The surface covered by this antibody Fv was a mostly helical patch, rich in acidic side chains and interrupted by a short loop, on a DUF3791 domain-containing protein from Treponema. Nothing here was measured: the structures were predicted, and every binding outcome was inferred from them.

Target sequence: MNESMQITFMQLRIIRMFAQKMNNSISQAASLLYENGALNFIRQCFDSLHLEGDEGVYEDVERFLNAKGVTVNA

Starting design: VH: QVQLQQPGAELVKPGASVKVSCKASGYSITNNFMYWVKQRPGQGLEWIGRIYPDIGYINYNQKFKGKATLTVDKSSSTAYMQLSSLTSEDSAVYYCAIMILSPYIDVSYWGQGTSVTVSS VL: DIVMTQSQKFMSTSVGDRVSVTCKASQNVDNYVAWYQQKPGQSPKALIYSASNRVSGVPDRFTGSGSGTDFTLTISNVQSEDLAEYFCQQSYSSRNTFGAGTKLELK

Predicted starting complex, target first:
Amino acid sequence: MNESMQITFMQLRIIRMFAQKMNNSISQAASLLYENGALNFIRQCFDSLHLEGDEGVYEDVERFLNAKGVTVNA
Amino acid sequence: QVQLQQPGAELVKPGASVKVSCKASGYSITNNFMYWVKQRPGQGLEWIGRIYPDIGYINYNQKFKGKATLTVDKSSSTAYMQLSSLTSEDSAVYYCAIMILSPYIDVSYWGQGTSVTVSS
Amino acid sequence: DIVMTQSQKFMSTSVGDRVSVTCKASQNVDNYVAWYQQKPGQSPKALIYSASNRVSGVPDRFTGSGSGTDFTLTISNVQSEDLAEYFCQQSYSSRNTFGAGTKLELK
Repeated sequence: MNESMQITFMQLRIIRMFAQKMNNSISQAASLLYENGALNFIRQCFDSLHLEGDEGVYEDVERFLNAKGVTVNA
Repeated sequence: QVQLQQPGAELVKPGASVKVSCKASGYSITNNFMYWVKQRPGQGLEWIGRIYPDIGYINYNQKFKGKATLTVDKSSSTAYMQLSSLTSEDSAVYYCAIMILSPYIDVSYWGQGTSVTVSS
Repeated sequence: DIVMTQSQKFMSTSVGDRVSVTCKASQNVDNYVAWYQQKPGQSPKALIYSASNRVSGVPDRFTGSGSGTDFTLTISNVQSEDLAEYFCQQSYSSRNTFGAGTKLELK
């Protein structure tokens, strides 16, 4: 599996986690993350983020969004 | 070839602040995570936080929020960690590090550490 | 916090031996464990990431194994330069934690 696919799979897993924790649809969570640069954050930082578990990556993405003023608490 | 240069020691008084530098040479620090780690004598390692300067992202260990402030001066390729309101619990060796560990890029560089001693 | 327990603070060995340093996580951390070597007066050096992947330049005699809660760093054919302290670290959560370390000493 190439790096581009690994990045995409990480993005998808994180979208699912956000949808679940926010009680949103997959589509709503995906739009939120995309529009606020979180999917690009995952791509840029993948070489470090892939060393983390999904909960750790979720926490990094959540902090990234909070720093941009996006509240994602359920 | 890549080096992270830290001052060897800082002696400071309780209640003061100290700013520990970490100057990178031979590698760009603006588009990488810079990690900061605390090590007290006879004890393990503790994560303080990490900073990704290009996008302005910082993740602090909650234990160190309000204690540590991470910054980077991109023009001098120097990362900084400021510790405030120093107590004896802050006496430790502090490391900066860059780690990108993958099948195609293995980058693991550590500074030599800065020994911060808090005493009256 | 996820507690990483290295139950032995010290291990005695001889050159040529095979030793195993163990680390137990307080909860499942999948394979998100790294191992570090630290010699006196030096900074830590990464040896293993993601439980079993050797960092470039690390000799083949260092192998990492385990998943879930139980992890092992094995050093085959111990050399005098391997006499150091070894730390495990989990990155399963963004609040990474380290074990307290295991010092490998010469008999």

Numbering runs sequentially along each chain, without an antibody scheme. Binder residues are marked heavy or light, and unmarked residues belong to the target.

In the starting model, the heavy chain lay across the helices. Heavy F33 rested on C45 and S48, heavy Y57 lay against F41, D60, R63 and F64, and heavy R50 formed salt bridges with E52 and D60. The light chain followed the stretch from L51 through the loop to E59. This design was the first baseline, and a script chose the edits.

The first variant, heavy Y57W with light S91T, was predicted to bind worse. Heavy Y57, in CDR-H2, had hydrogen-bonded to both the side chain and backbone of D60, while light S91, in CDR-L3, bonded to the backbone of L51 and G53. Tryptophan lacks the hydroxyl and threonine adds a methyl close to the target's main chain, so either could have disturbed these bonds. The variant gave no reliable pose in which to check.

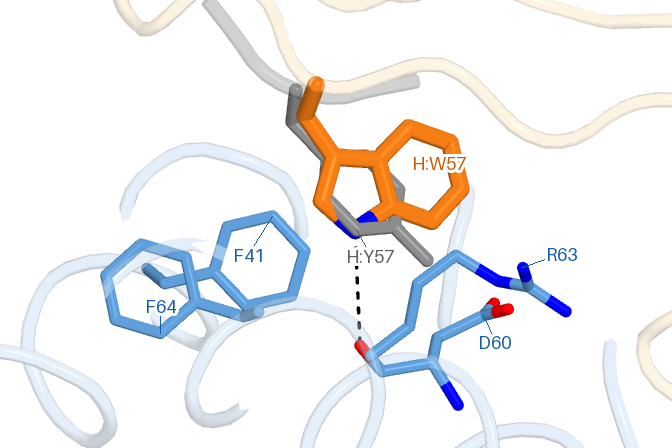
Heavy Y57W is shown with the old side chain in gray, the new one in orange, and target residues F41, D60, R63 and F64 in blue. Only one of the repeated predictions is pictured each time, with dashes for its possible hydrogen bonds; the discussion ignores those that don't recur across predictions.

With light Y32S/S94D, predicted binding was much weaker, and the complex could not be modelled with confidence. The CDR-L1 ring of light Y32 had covered L51, E52 and G53, an area too large for serine. Light S94 had hydrogen-bonded to E59, so an aspartate there probably set one negative charge against another.

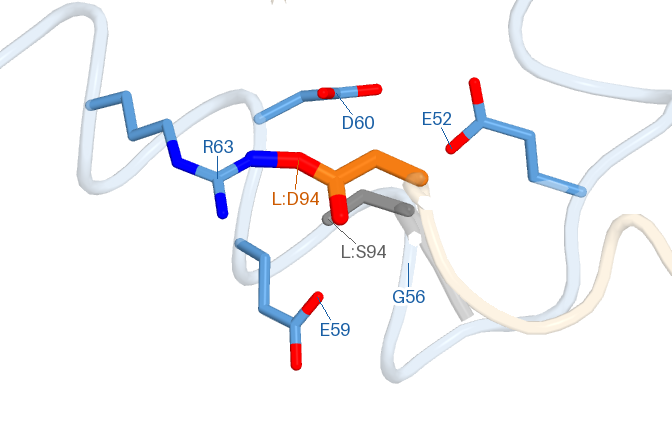
Light S94D is shown with target residues E52, G56, E59, D60 and R63.

Heavy F33K/Y35W, in CDR-H1, was predicted to impair binding. Heavy F33 had offered a flat, nonpolar face to C45 and S48, whereas heavy Y35 only grazed S48. No dependable pose emerged, but burying a lysine charge or fitting in a larger ring could each have been costly.

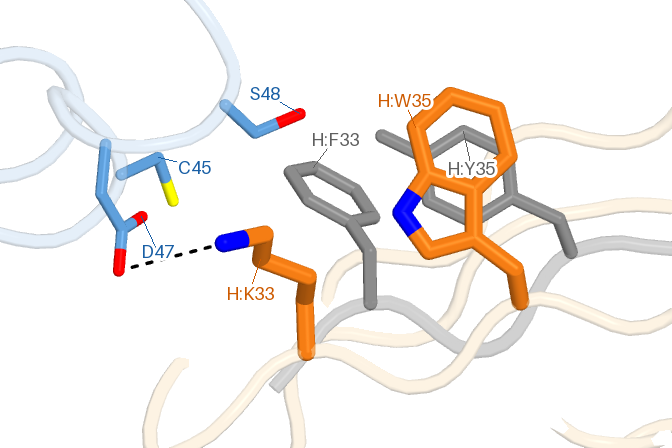
Heavy F33K/Y35W appears beside target residues C45, D47 and S48.

Heavy Y57D/Y104H left predicted affinity about the same, and the baseline was retained. Heavy D57 gave up the broad aromatic contact but formed a salt bridge with R63, while heavy N59 lost its hydrogen bonds to D60 and R63. Nearby, heavy Y52 took over from heavy I55 against F41. In CDR-H3, heavy H104 no longer touched E3 as the tyrosine had. The new charge pair and repacking may have roughly offset the losses.

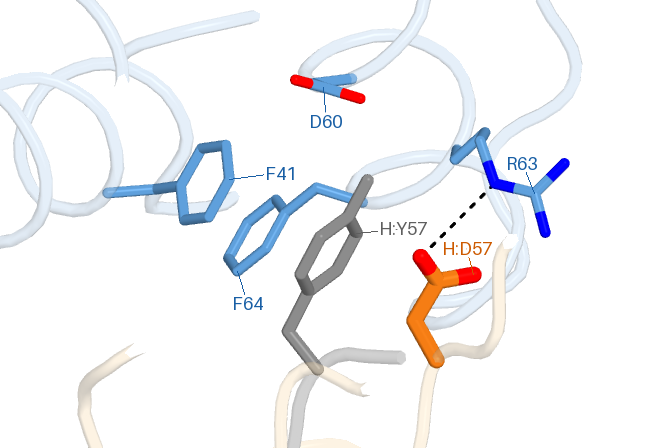
Heavy Y57D is drawn with target residues F41, D60, R63 and F64.

Predicted affinity decreased with heavy Y104A and light Y32L. Both edits removed aromatic rings, one from E3 and the other from L51, E52 and G53. Leucine is hydrophobic but may cover that loop less well than a flat ring does. Without a trustworthy pose, the two effects could not be separated.

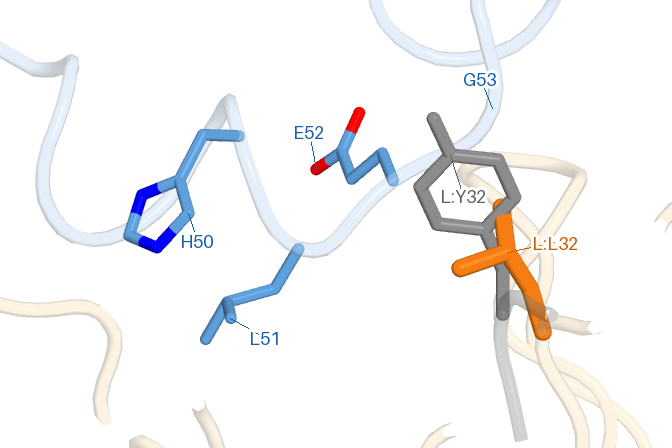
Light Y32L is shown with target residues H50, L51, E52 and G53.

The variant carrying heavy S102W and light Y32Q was predicted to bind far more weakly, and its placement was uncertain. Heavy S102 had only brushed H50, which did not necessarily mean there was room for tryptophan. Glutamine, meanwhile, replaced the ring over the target's loop with a flexible, polar side chain that probably packed less well.

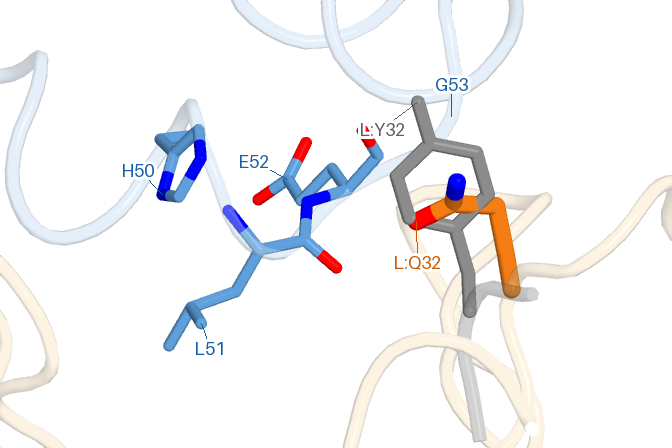
Light Y32Q appears with target residues H50, L51, E52 and G53.

Combining heavy L101S with light Y32I/R95K made predicted binding weaker. Heavy L101 and light Y32 had both lain against L51, while light R95 made only glancing contact with E59. Loss of nonpolar cover around L51 was a plausible cause, although the modelled complex was too uncertain to confirm it.

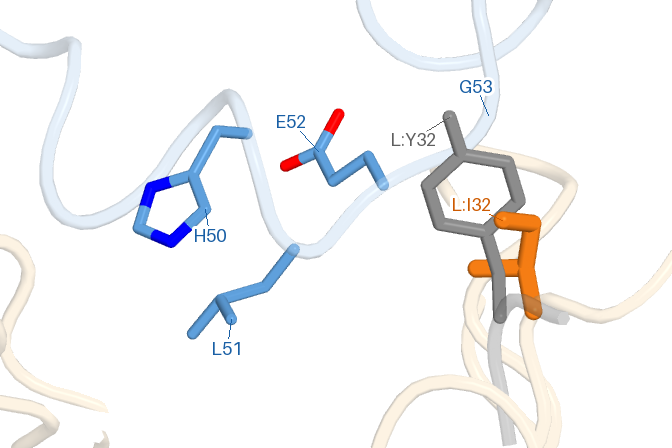
Light Y32I is drawn beside target residues H50, L51, E52 and G53.

Light Y49K/S91V was predicted to impair binding severely, again with no reliable pose. Light Y49, a framework residue, had rested on L51, and light S91 had hydrogen-bonded to that residue's backbone. Lysine would bring a charge beside the leucine, and valine has no hydroxyl with which to keep the bond.

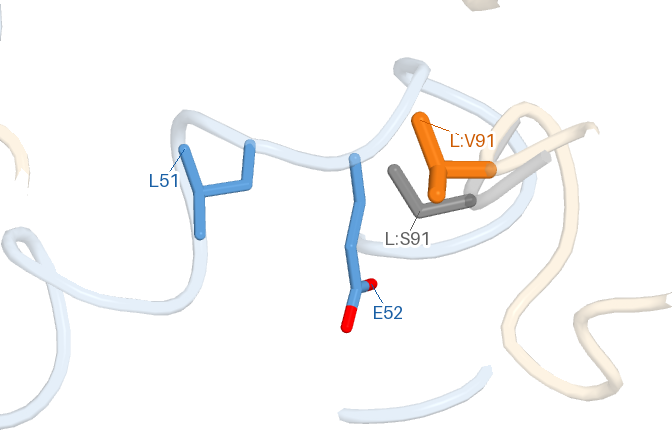
Light S91V is shown with target residues L51 and E52.

Heavy D106T with light S93H was predicted to improve binding, and this variant became the baseline. Light S93 had scarcely reached G56 and E59, but the histidine lay against E55 and E59 and hydrogen-bonded to the latter. Neighbouring light Y92 also gained contact with E55. Heavy position 106 made no consistent contact before or after, though removing a negative charge facing an acidic target may have contributed.

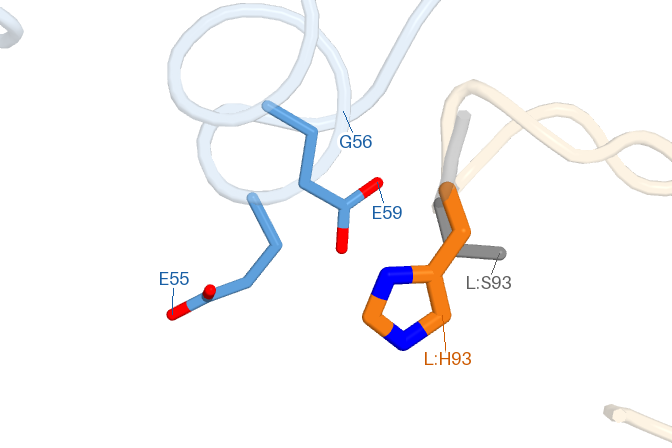
Light S93H appears with target residues E55, G56 and E59.

On that background, light H93T/N96H increased predicted affinity and was carried forward. Threonine surrendered most of the contacts just gained by light H93. However, light H96 packed against E52 and hydrogen-bonded to it, where the asparagine had made no lasting contact. Light S91 also settled against E52, and heavy Y57 gained a hydrogen bond to R63. Engaging E52, already paired with heavy R50, apparently outweighed what was lost.

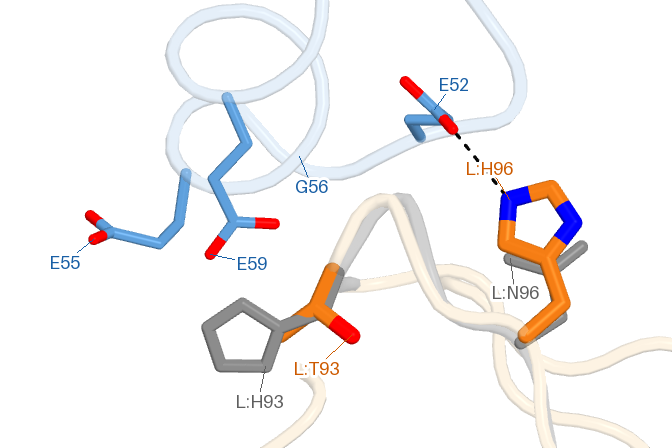
Light H93T/N96H is drawn with target residues E52, E55, G56 and E59.

Heavy Y57G/L101T was predicted to bind much worse than this new baseline. Glycine left only faint contact with R63 and A67 where the tyrosine had packed broadly and bonded to D60 and R63. Unlike the earlier aspartate, it offered no salt bridge in exchange. Heavy T101 touched H50 but lost both the backbone hydrogen bond to it and the packing against L51, so either edit could have been responsible.

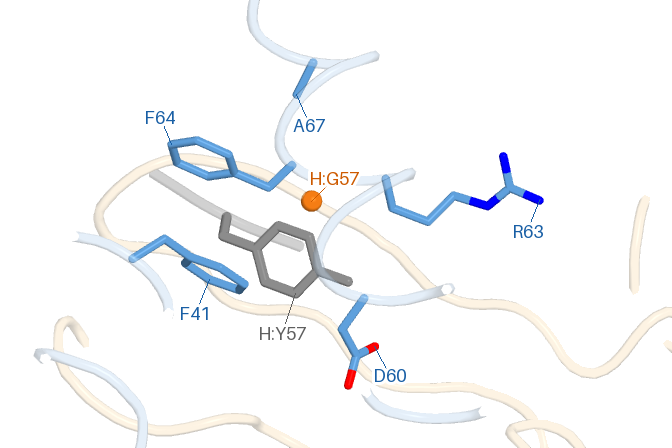
Heavy Y57G is shown with target residues F41, D60, R63, F64 and A67.

Predicted affinity decreased sharply with light Y32H/H96N. Light H32 still covered L51, E52 and G53, and even added hydrogen bonds to the backbone of L51 and E52. Restoring asparagine at light 96 removed that position's hold on E52, and heavy Y57 lost its bond to R63. This supported a role for light H96, although the smaller, more polar ring at light 32 may have had a cost that the contacts did not show.

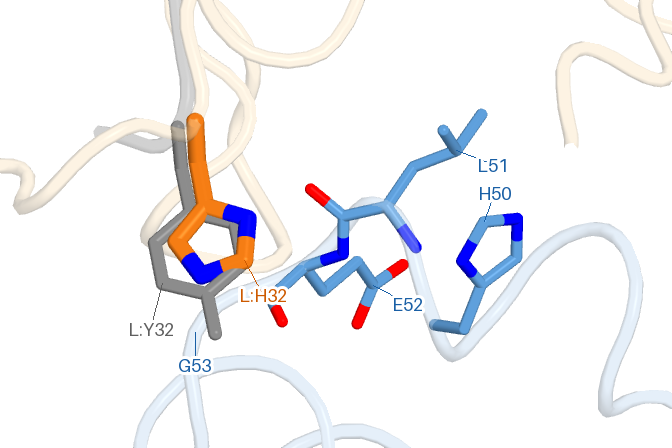
Light Y32H appears beside target residues H50, L51, E52 and G53.

For heavy L101M with light S94K, predicted binding was far weaker, and no convincing pose was found. Lysine might seem a natural partner for E59, but light S94 had sat close against G56 and bonded to E59 through both its backbone and its hydroxyl. A long side chain may not reproduce that geometry. The flexible methionine could also have fitted L51 less snugly than leucine.

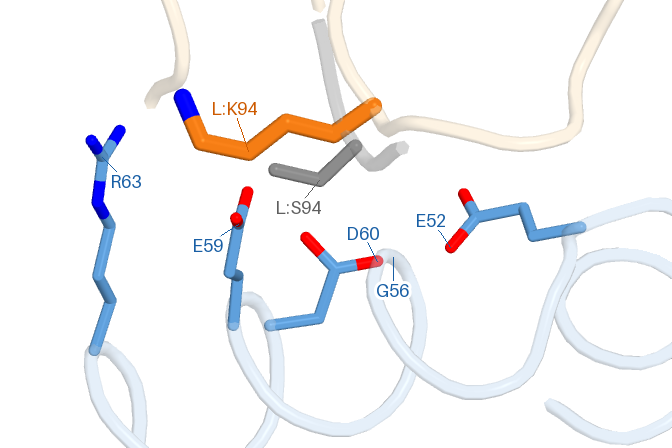
Light S94K is drawn with target residues E52, G56, E59, D60 and R63.

The heavy I55L/L101Y variant was predicted to bind more tightly and replaced the baseline. Heavy L55 kept contact with F41 and Q44 but not F64, and heavy Y101 preserved the backbone bond to H50 and the packing against L51. Heavy Y57 lost its bond to R63. These contacts did not explain the gain, though a better shape match at either edited position was possible.

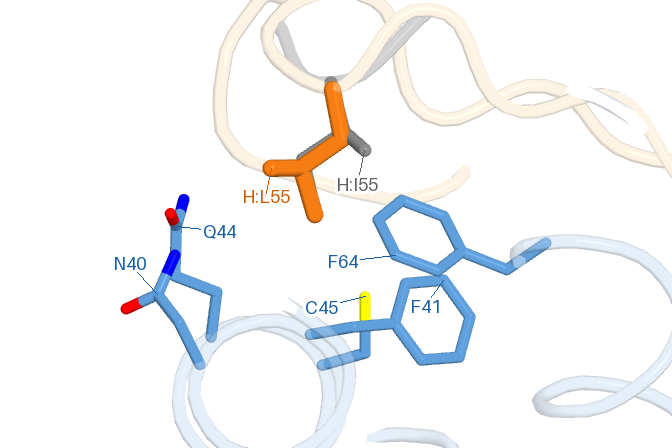
Heavy I55L is shown with target residues N40, F41, Q44, C45 and F64.

With heavy S28D/I105K/S108D, predicted binding was stronger, and all three edits were kept. Heavy I105 had made no stable contact, whereas the lysine reached from CDR-H3 to form a salt bridge with D47. The bond from heavy Y57 to R63 also returned. Neither new aspartate engaged the target, so the salt bridge was the most direct explanation, although the lysine was not tested alone.

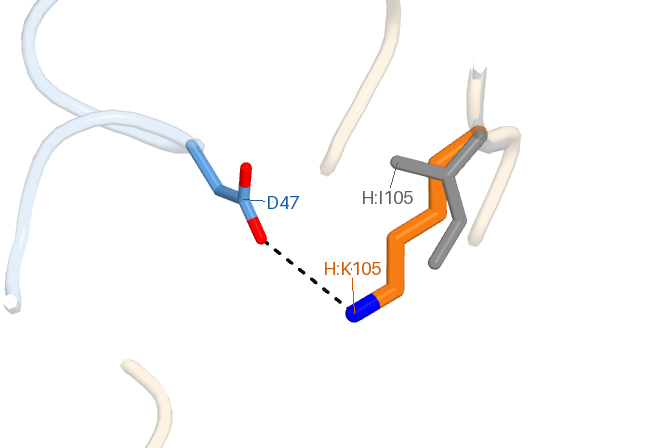
Heavy I105K appears with target residue D47.

Heavy F33Y with light Y49F/S94N was predicted to bind far worse. Both aromatic replacements kept their packing partners. Light N94 retained the backbone bond to E59, but its side chain bonded to D60 instead of E59. Elsewhere, the bonds from heavy D54 to Q44 and from heavy Y57 to R63 disappeared. A disturbed polar network may have contributed, but these modest shifts did not fully account for so large a loss.

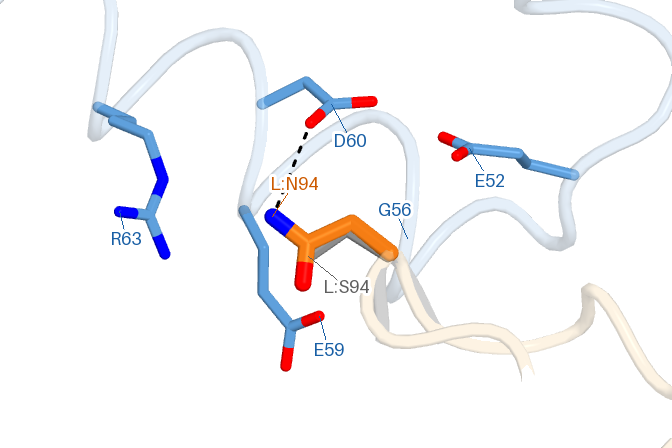
Light S94N is drawn beside target residues E52, G56, E59, D60 and R63.

Pairing heavy S102G with light S94K decreased predicted affinity. The glycine grazed H50 just as serine had. Light K94 touched E59 without forming a salt bridge, and it lost the serine's hydrogen bonds and contact with G56. Heavy Y52, D54 and L55 also let go of target Q44. New contacts, including a bond from heavy Y35 to S48, apparently did not compensate.

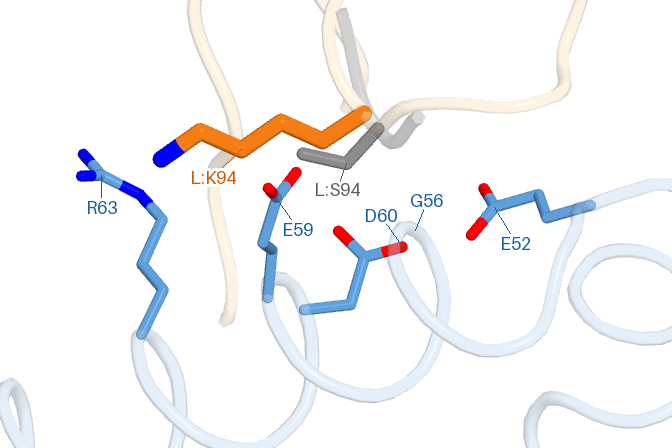
Light S94K is shown with target residues E52, G56, E59, D60 and R63.

The best design was therefore the baseline established by heavy S28D/I105K/S108D. It carried heavy S28D/I55L/L101Y/I105K/D106T/S108D and light S93T/N96H, and was predicted to bind far more tightly than the starting design.

Final design: VH: QVQLQQPGAELVKPGASVKVSCKASGYDITNNFMYWVKQRPGQGLEWIGRIYPDLGYINYNQKFKGKATLTVDKSSSTAYMQLSSLTSEDSAVYYCAIMIYSPYKTVDYWGQGTSVTVSS VL: DIVMTQSQKFMSTSVGDRVSVTCKASQNVDNYVAWYQQKPGQSPKALIYSASNRVSGVPDRFTGSGSGTDFTLTISNVQSEDLAEYFCQQSYTSRHTFGAGTKLELK

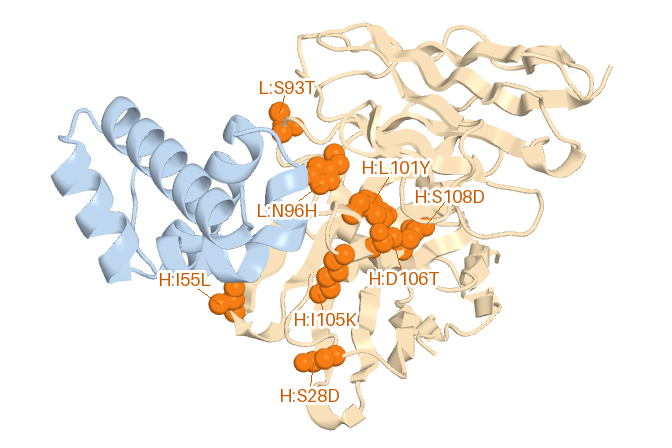
The whole final complex is shown with the target in pale blue, the binder in pale orange, and side chains that differ from the start as orange spheres.

Overall, the predictions favored aromatic cover around the target's L51 and adjoining loop, supplied by light Y32, light Y49 and heavy Y101. On the helices they favored heavy F33 against C45 and S48, an aliphatic heavy L55 against F41 and Q44, and a side chain at heavy 57 able to engage R63. Tyrosine served there, and aspartate was tolerated in one combination.

For the acidic residues, they favored well-placed cations and hydrogen-bond donors: heavy R50 for E52 and D60, light H96 for E52, and heavy K105 for D47. Where CDR-L3 ran close to the target, they favored the small hydroxyl side chains of light S91 and light S94.

They disfavored every variant that replaced light Y32 or heavy F33, enlarged either of those serines, or put a small polar residue at heavy 101. Positive charge near an acid was not sufficient, as light S94K suggested. Because edits always came in groups, these preferences remained inferences, but the favored pattern was to preserve the close packing and backbone bonds while reaching the target's acidic side chains from positions that had been idle.